The binder covers a mostly greasy face built from the target's helices, where leucines, isoleucines, valines and alanines lie side by side and acidic residues are scattered around them. The target is a plasmid mobilization protein from *Salinibacter ruber*, or possibly one domain of it. The structures and outcomes below are all computed; none has been measured, and whether any of these designs really binds is unknown.

Target sequence: MAKKDQQLTVRVSEEEKREIERRAGAAGRSVSRYLAEAGLSDDGQMEEEKRAELMEELGDILEELQAIGTNVNQIAYRLNARKPVPPEAVERAAEAVEQASDVVIEAIEEVA
Starting binder sequence: MNNDKEKLNEILEELLRLLQELNQILIELLEALIEDFEEEEDDEDDEEDKKDLKKALKEVEKQFKKLEEAKEKLKKQ

In silico complex, binder last:
């Protein structure tokens, strides 16, 4: 790594300063590091942040699907035991799986 | 560091597996419930529920096909 012994000075408005500080803080970086990375990066750094956000969303969906799976298995058990199964319970599970499927399919098309 | 892209593909594959498994179970549940309502033909309130179940079955079957197509796209990466 090259030594970081050079300095850049920039003049910004009050609003620009606040927004840059907010963005650097949201990224977990100092203002100096944030600006240097933004100035040197191409779209690759922003793709990594978008990918991390997608992975977090998909992790949440995985947890939701595990809960839906437990519910679906309980419905299947009741039906096999010839106990009453409200039709709307199955319809709600199908809608939840459809919504999760749409998100996952869109994620795959975005990555592909 | 290429680890993040492989982790993303792994979670997508697991999600696809779970979604297809759930859709298959839902198809079986919907078919069983529709069959139960067809045995009780004399109840007019059941006709709306049966119609809703058949619509839901059609949508789940459509989603199953979409998931298969998405699985093929993921394999080609």
């Amino acid at each position: 790594m090259a030594k970081k012994d050079q300095q850049l000075t920039v003049r910004v408005s009050e609003e620009e300063k606040r927004e840059i500080e907010r963005r650097a803080g949201a990224a977990g970086r100092s203002v100096s590091r944030y600006l240097a990375e933004a100035g040197l990066s191409d779209d690759g750094q922003m793709e990594e942040e978008k990918r991390a956000e997608l992975m977090e969303e998909l992790g949440d969906i995985l947890e939701e699907l595990q809960a839906i799976g437990t519910n679906v298995n309980q419905i299947a058990y009741r039906l096999n035991a010839r106990k009453p199964v409200p039709p709307e319970a199955v319809e709600r599970a199908a809608e939840a799986v459809e919504q999760a499927s749409d998100v996952v399919i869109e994620a795959i098309e975005e990555v592909a | 560091m290429n680890n993040d892209k492989e982790k993303l593909n792994e979670i997508l594959e697991e999600l696809l597996r779970l979604l297809q498994e759930l859709n298959q179970i839902l198809i079986e549940l919907l078919e069983a419930l529709i069959e139960d309502f067809e045995e009780e033909e004399d109840d007019e309130d059941d006709e709306e529920d049966k119609k809703d179940l058949k619509k839901a079955l059609k949508e789940v079957e459509k989603q199953f096909k979409k998931l298969e197509e998405a699985k093929e796209k993921l394999k080609k990466q």

The binder is a minibinder with two helices. In the starting model, helix 1 supplies most of the contact: its leucines and isoleucines run from L8, near the target's R51, L54 and M55, to F37, beside the target's P87. Helix 2 adds L53, Q63, L67 and K73, of which Q63 hydrogen-bonds to the target's D102 and K73 forms a salt bridge with its E109. This design is the first reference. A mutant replaces it only if predicted to bind better; otherwise the next question returns to the same reference.

What happens if N23 and L30 on helix 1 become glycine and glutamine, while L74 on helix 2 becomes phenylalanine (N23G/L30Q/L74F)? This mutant is predicted to bind far worse. In the reference, L30 lies against the target's V90, while N23 only grazes V97 and S101, and L74 only grazes I108. The model finds no dependable placement for the mutant, so there are no new contacts to compare. Putting a polar glutamine where leucine meets valine may contribute, but the three changes cannot be separated.

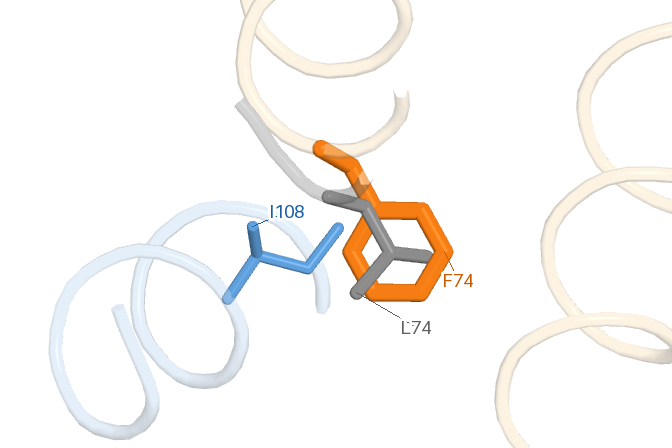
L74F beside the target's I108, with the old side chain gray, the new one orange and the target residue blue, the mutant laid onto the earlier pose. Each close-up shows one of several predicted models, with close polar atoms joined by dashes; the text counts only contacts that most of the models share.

Can helix 1 take a much larger side chain at position 12, as in L12W? The mutant is predicted to bind far worse. L12 sits against the target's L58 and I108 in the reference, and with tryptophan the model no longer settles on a trustworthy pose. Since this is the only change, the loss belongs to it; the likely reason is that the bulky ring system is too big for the space leucine fills.

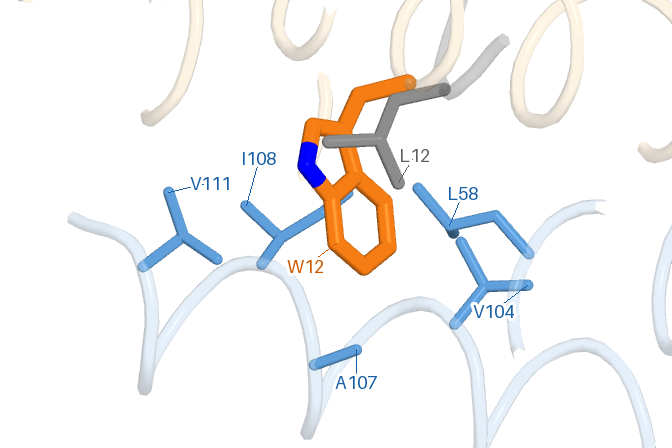
L12W with the target's L58, V104, A107, I108 and V111.

Suppose one change falls near the start of helix 1 and two on helix 2: L8M/Q63A/K73V. How does the trio fare? It is predicted to bind far worse, again without a reliable pose. The reference has L8 against the target's R51, L54, M55 and V111, Q63 touching E98 and S101 and hydrogen-bonded to D102, and K73 paired with E109. Valine has no charge with which to keep that last pairing, which may be part of the loss, though the trio does not show how much each change matters.

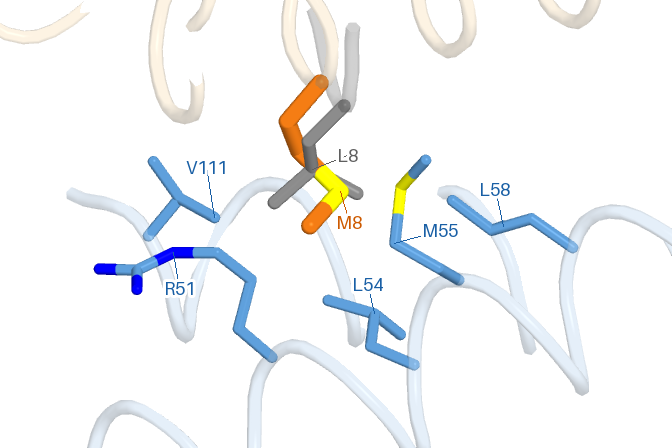
L8M with the target's R51, L54, M55, L58 and V111.

What if L15 and L29 on helix 1 become tyrosine and arginine, and Q77 at the binder's tail becomes lysine (L15Y/L29R/Q77K)? Here too the mutant is predicted to bind far worse, and its placement cannot be relied on. L15 normally touches the target's L58, I61, L62 and V104, L29 touches I75 and A76, and Q77 touches V111 and A112. Arginine would bring a positive charge to a nonpolar patch at position 29, a plausible source of trouble, but the blame stays shared.

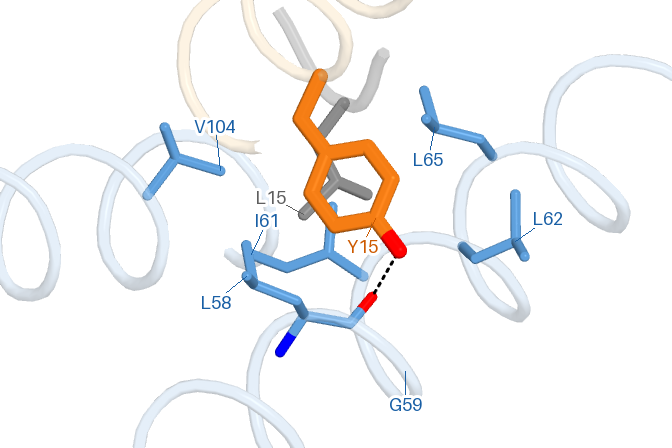
L15Y with the target's L58, G59, I61, L62, L65 and V104.

Does tyrosine fare differently at position 18, also on helix 1, when L18Y is made alone? The mutant is predicted to bind about as well as the reference, so the reference stays. L18 only grazes the target's L62. Y18 lies against L65 and its side chain hydrogen-bonds to that residue's backbone. Elsewhere, L74 gains contact with I108 while L15 gives up I61. The new contacts look helpful, yet they bring no clear predicted gain; perhaps the loss at L15 offsets them.

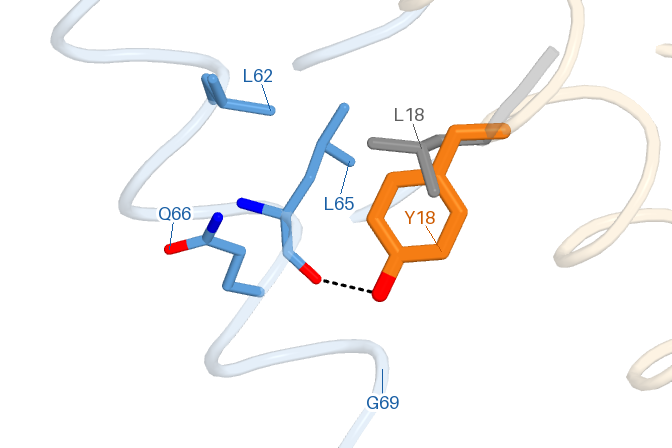
L18Y with the target's L62, L65, Q66 and G69.

How much can a mere change of branching do, with isoleucine turned into leucine at position 11 of helix 1 (I11L)? This mutant is predicted to bind better, and it becomes the new reference. I11 touches only the target's L58; L11 touches M55 as well, and nearby L18 picks up L65. The side chain is still nonpolar and of the same size, so the benefit probably comes from the way its different shape meets this greasy surface.

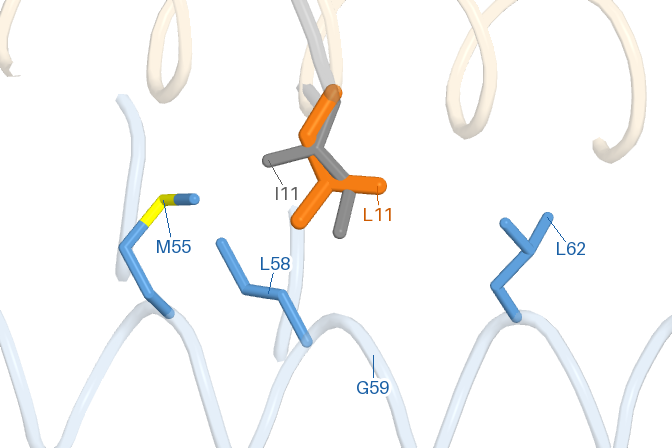
I11L with the target's M55, L58, G59 and L62.

With L11 now in place, what follows from trimming two side chains on helix 1 and swapping one positive charge for another on helix 2, L15V/N23A/K73R? The mutant is predicted to bind far worse. V15 keeps the target's L62 and V104 but loses L58 and I61, A23 has no steady contact, and R73 only brushes E109 where K73 had a salt bridge. New contacts from L22 to I68, L26 to V72 and V60 to A94 do not rescue it, and L18 loses L65. Valine's smaller size may explain the thinner contact at 15, but the overall loss belongs to the group.

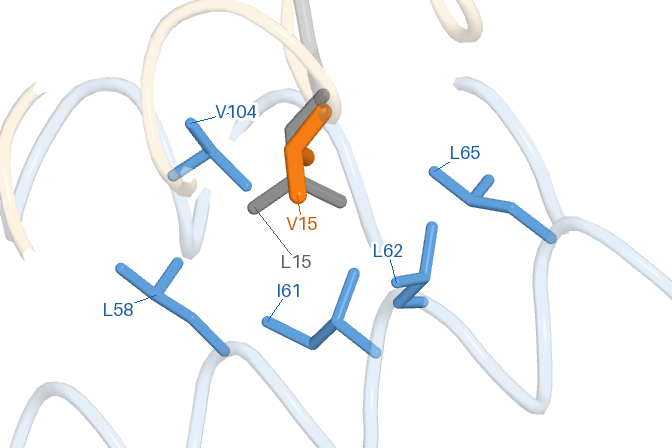
L15V with the target's L58, I61, L62, L65 and V104.

Would aromatic rings serve better, two on helix 1 and one on helix 2, as in I25W/L26F/L67Y? The prediction is far worse binding. Yet the changed positions keep their contacts: W25 still meets the target's V72, Y67 still meets S101 and I105, and F26 adds V72 to A93, A94 and V97. The losses fall on their neighbors, as L16 leaves V104, L19 leaves A100 and L22 leaves V97. The larger rings may be pushing the helix out of its close fit, though which of them matters is unresolved.

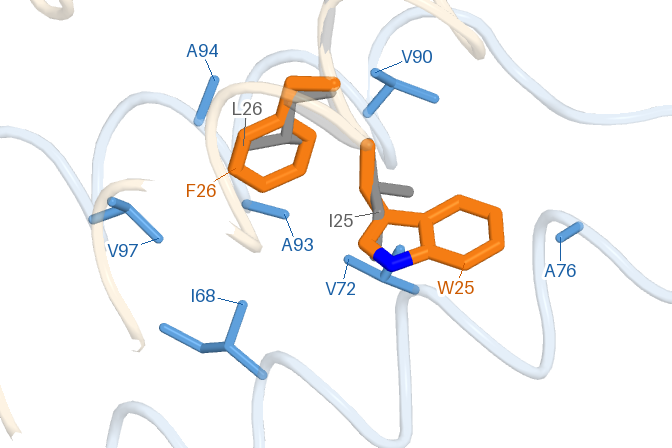
L26F and I25W with the target's I68, V72, A76, V90, A93, A94 and V97.

What does a single negative charge do in the middle of helix 1, at L16E? The mutant is predicted to bind far worse. L16 rests against the target's V104 and I108, while E16 has no steady contact, and the whole binder takes up a different pose. With nothing else altered, the change itself is responsible, most likely because a charged side chain is poorly suited to a nonpolar patch.

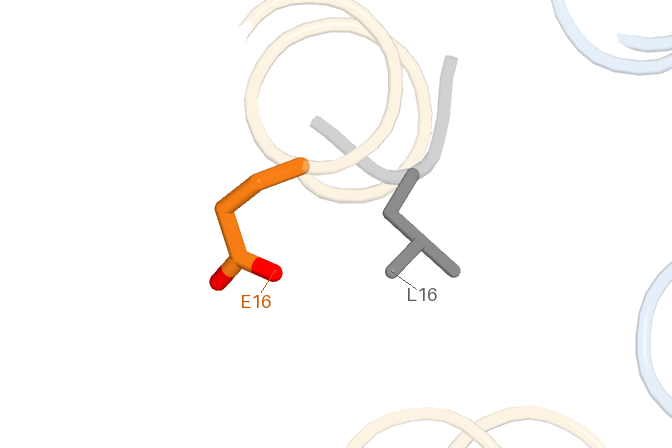
L16E with the old binder laid onto the new pose; no target residue is close enough to be drawn.

Now take changes at both ends of helix 1 and one on helix 2: D4L/L33K/L67F. Do they help? Together they are predicted to bind far worse. L4 gains the target's R51 and A52, but K5 now sits near R51 with the same charge. K33 hydrogen-bonds through its side chain to the backbone of V85 and touches P87, giving up V90; F67 keeps S101 but not I105. Q63 also loses its hydrogen bond to D102, and L18 its contact with L65. Removing D4's negative charge near R51 may hurt, but no single change can be blamed.

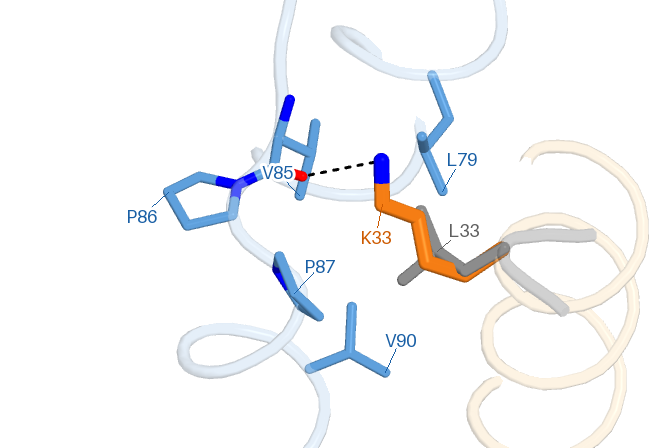
L33K with the target's L79, V85, P86, P87 and V90.

What if leucine is shortened to valine at position 29, toward the far end of helix 1 (L29V)? The mutant is predicted to bind about equally well, and the reference is kept. V29 holds on to the target's I75 and A76 and also touches L79 and V90. L22 gains G69 and L26 gains V72, while L18 loses L65. Valine is still nonpolar, which probably explains why the position tolerates it; why the extra contacts bring no predicted gain is not clear from the model.

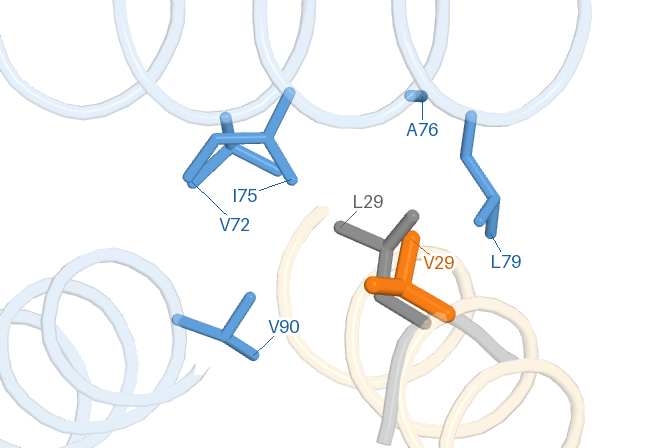
L29V with the target's V72, I75, A76, L79 and V90.

How does the interface respond to two polar replacements on helix 1 and the loss of a charge on helix 2, L12Q/L30E/D52N? Far worse binding is predicted, in a different pose. Q12 only skims the target's L54 instead of meeting L58 and I108, and E30 has no steady contact where L30 met V90. N52 touches R78, whereas D52 sat near the like-charged E91. Polar groups on the greasy side of helix 1 are a likely cause, although the trio leaves their shares unknown.

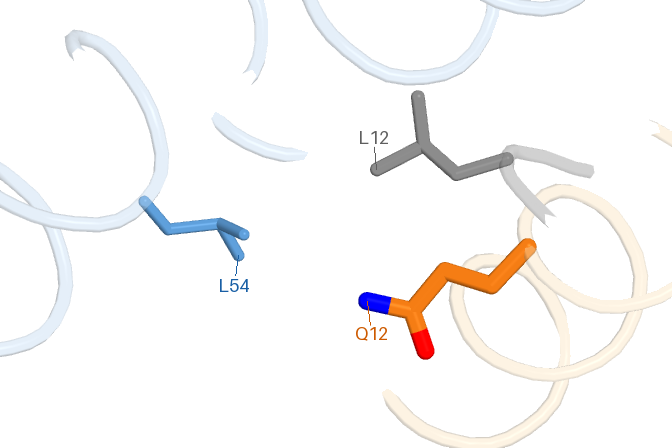
L12Q with the target's L54, the old binder laid onto the new pose.

Is the hydrogen bond from Q63, on helix 2, essential? Q63M tests it alone, and the mutant is predicted to bind no better and no worse to any clear degree. M63 still touches the target's E98 and S101 but has lost the bond to D102. Methionine is about as long as glutamine, so the contact that remains may be enough to make up for the bond.

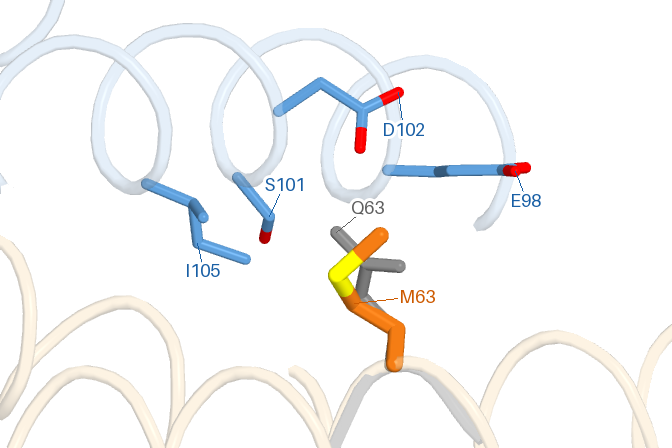
Q63M with the target's E98, S101, D102 and I105.

Three leucines change next, two on helix 1 and one on helix 2: L8I/L26Y/L53I. Does the interface hold? The mutant is predicted to bind far worse, and no pose can be trusted. In the reference, L8 touches the target's L54 and M55, L26 touches A93, A94 and V97, and L53 touches P87 and E91. Tyrosine's polar hydroxyl may sit badly in the nonpolar surroundings of position 26, but the two isoleucines could matter as well.

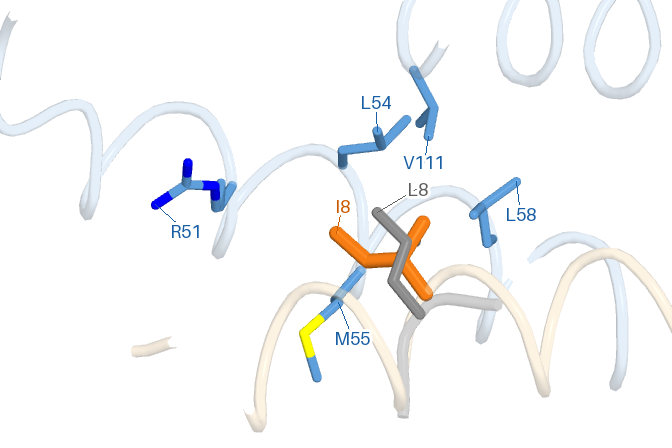
L8I with the target's R51, L54, M55, L58 and V111.

And if L26 is simply cut back to alanine, L26A? The mutant is predicted to bind far worse, with its placement left uncertain. This time one change carries the whole loss. Alanine is probably too small to fill the space where L26 meets the target's A93, A94 and V97.

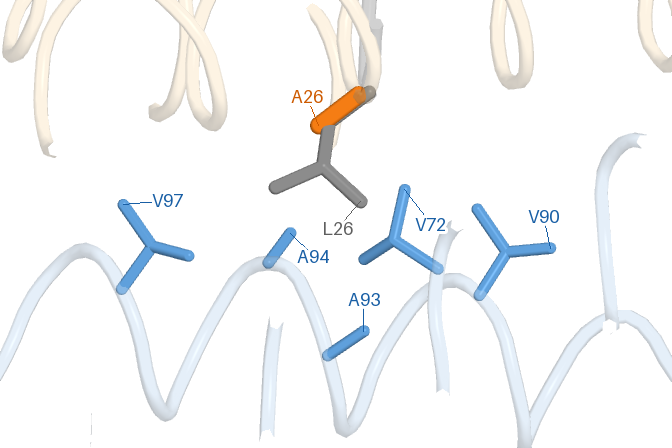
L26A with the target's V72, V90, A93, A94 and V97.

What comes of reshaping two leucines on helix 1 and enlarging a small residue on helix 2, L12M/L29I/A56T? This mutant is predicted to bind better, and all three changes are carried forward with L11. M12 keeps the target's L58 and I108 and adds V111. I29 keeps I75 and A76 and adds L79 and V90. T56 grazes A94 as well as E91, L26 gains V72, and L18 loses L65. Positions 12 and 29 stay nonpolar, which suits their surroundings, but the gain cannot be assigned to any one change.

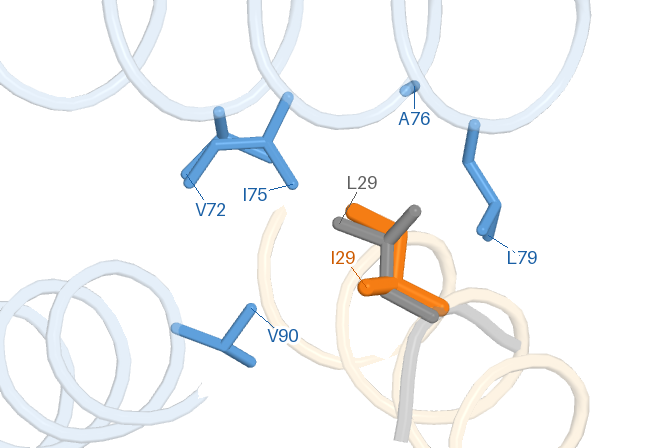
L29I with the target's V72, I75, A76, L79 and V90.

Finally, can an aromatic ring replace the negative charge at the start of helix 2, in D52F? The mutant is predicted to bind about as well as the reference, which therefore stands. D52 sits near the target's E91, which has the same charge; F52 touches P87 and E91 instead. Relief from that repulsion might be expected to help, yet no clear gain is predicted, and the contacts do not say why.

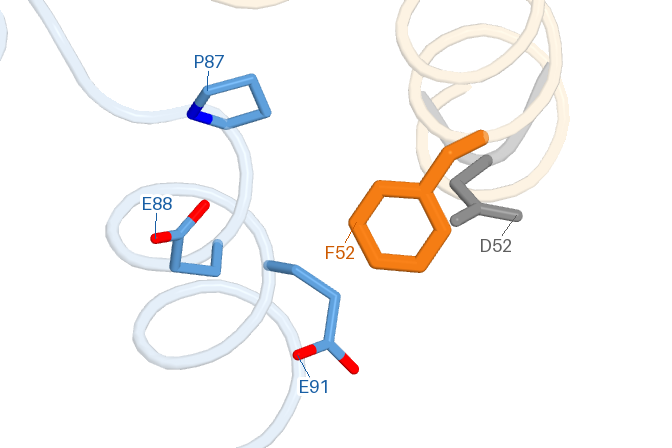
D52F with the target's P87, E88 and E91.

The best design overall therefore carries I11L/L12M/L29I/A56T and is predicted to bind far better than the starting one, in a pose the model holds with confidence.

Final binder sequence: MNNDKEKLNELMEELLRLLQELNQILIEILEALIEDFEEEEDDEDDEEDKKDLKKTLKEVEKQFKKLEEAKEKLKKQ

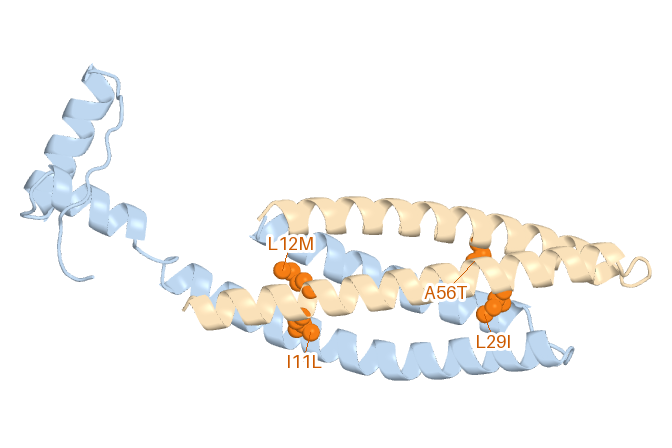
The whole final complex, target pale blue and binder pale orange, with the side chains that differ from the start as orange spheres.

What does this target want from a binder? The predictions favor a first helix with an unbroken nonpolar face. L16 and L26 have the clearest support, since a charge at 16 or a cut to alanine at 26 is costly on its own. Position 11 favors leucine over isoleucine. Position 12 calls for a nonpolar side chain of moderate size: tryptophan alone is harmful, while methionine belongs to a successful group. Position 29 accepts valine and, within that same group, isoleucine. L8, L15, L30 and L33 also look worth keeping nonpolar, but their replacements were tried only alongside other changes, so the evidence there is weaker.

Helix 2 asks for less uniform chemistry. L67 touches the target's S101 and I105, and K73 pairs with E109; changes at both appear only in groups predicted to bind far worse, which makes keeping them prudent rather than proven necessary. Position 63 seems to need length more than its hydrogen bond, and position 52 tolerates phenylalanine without clear benefit. The main things to avoid are charged or polar side chains against the target's leucines, valines and isoleucines, oversized rings where the fit is close, and the assumption that an added contact must mean stronger predicted binding.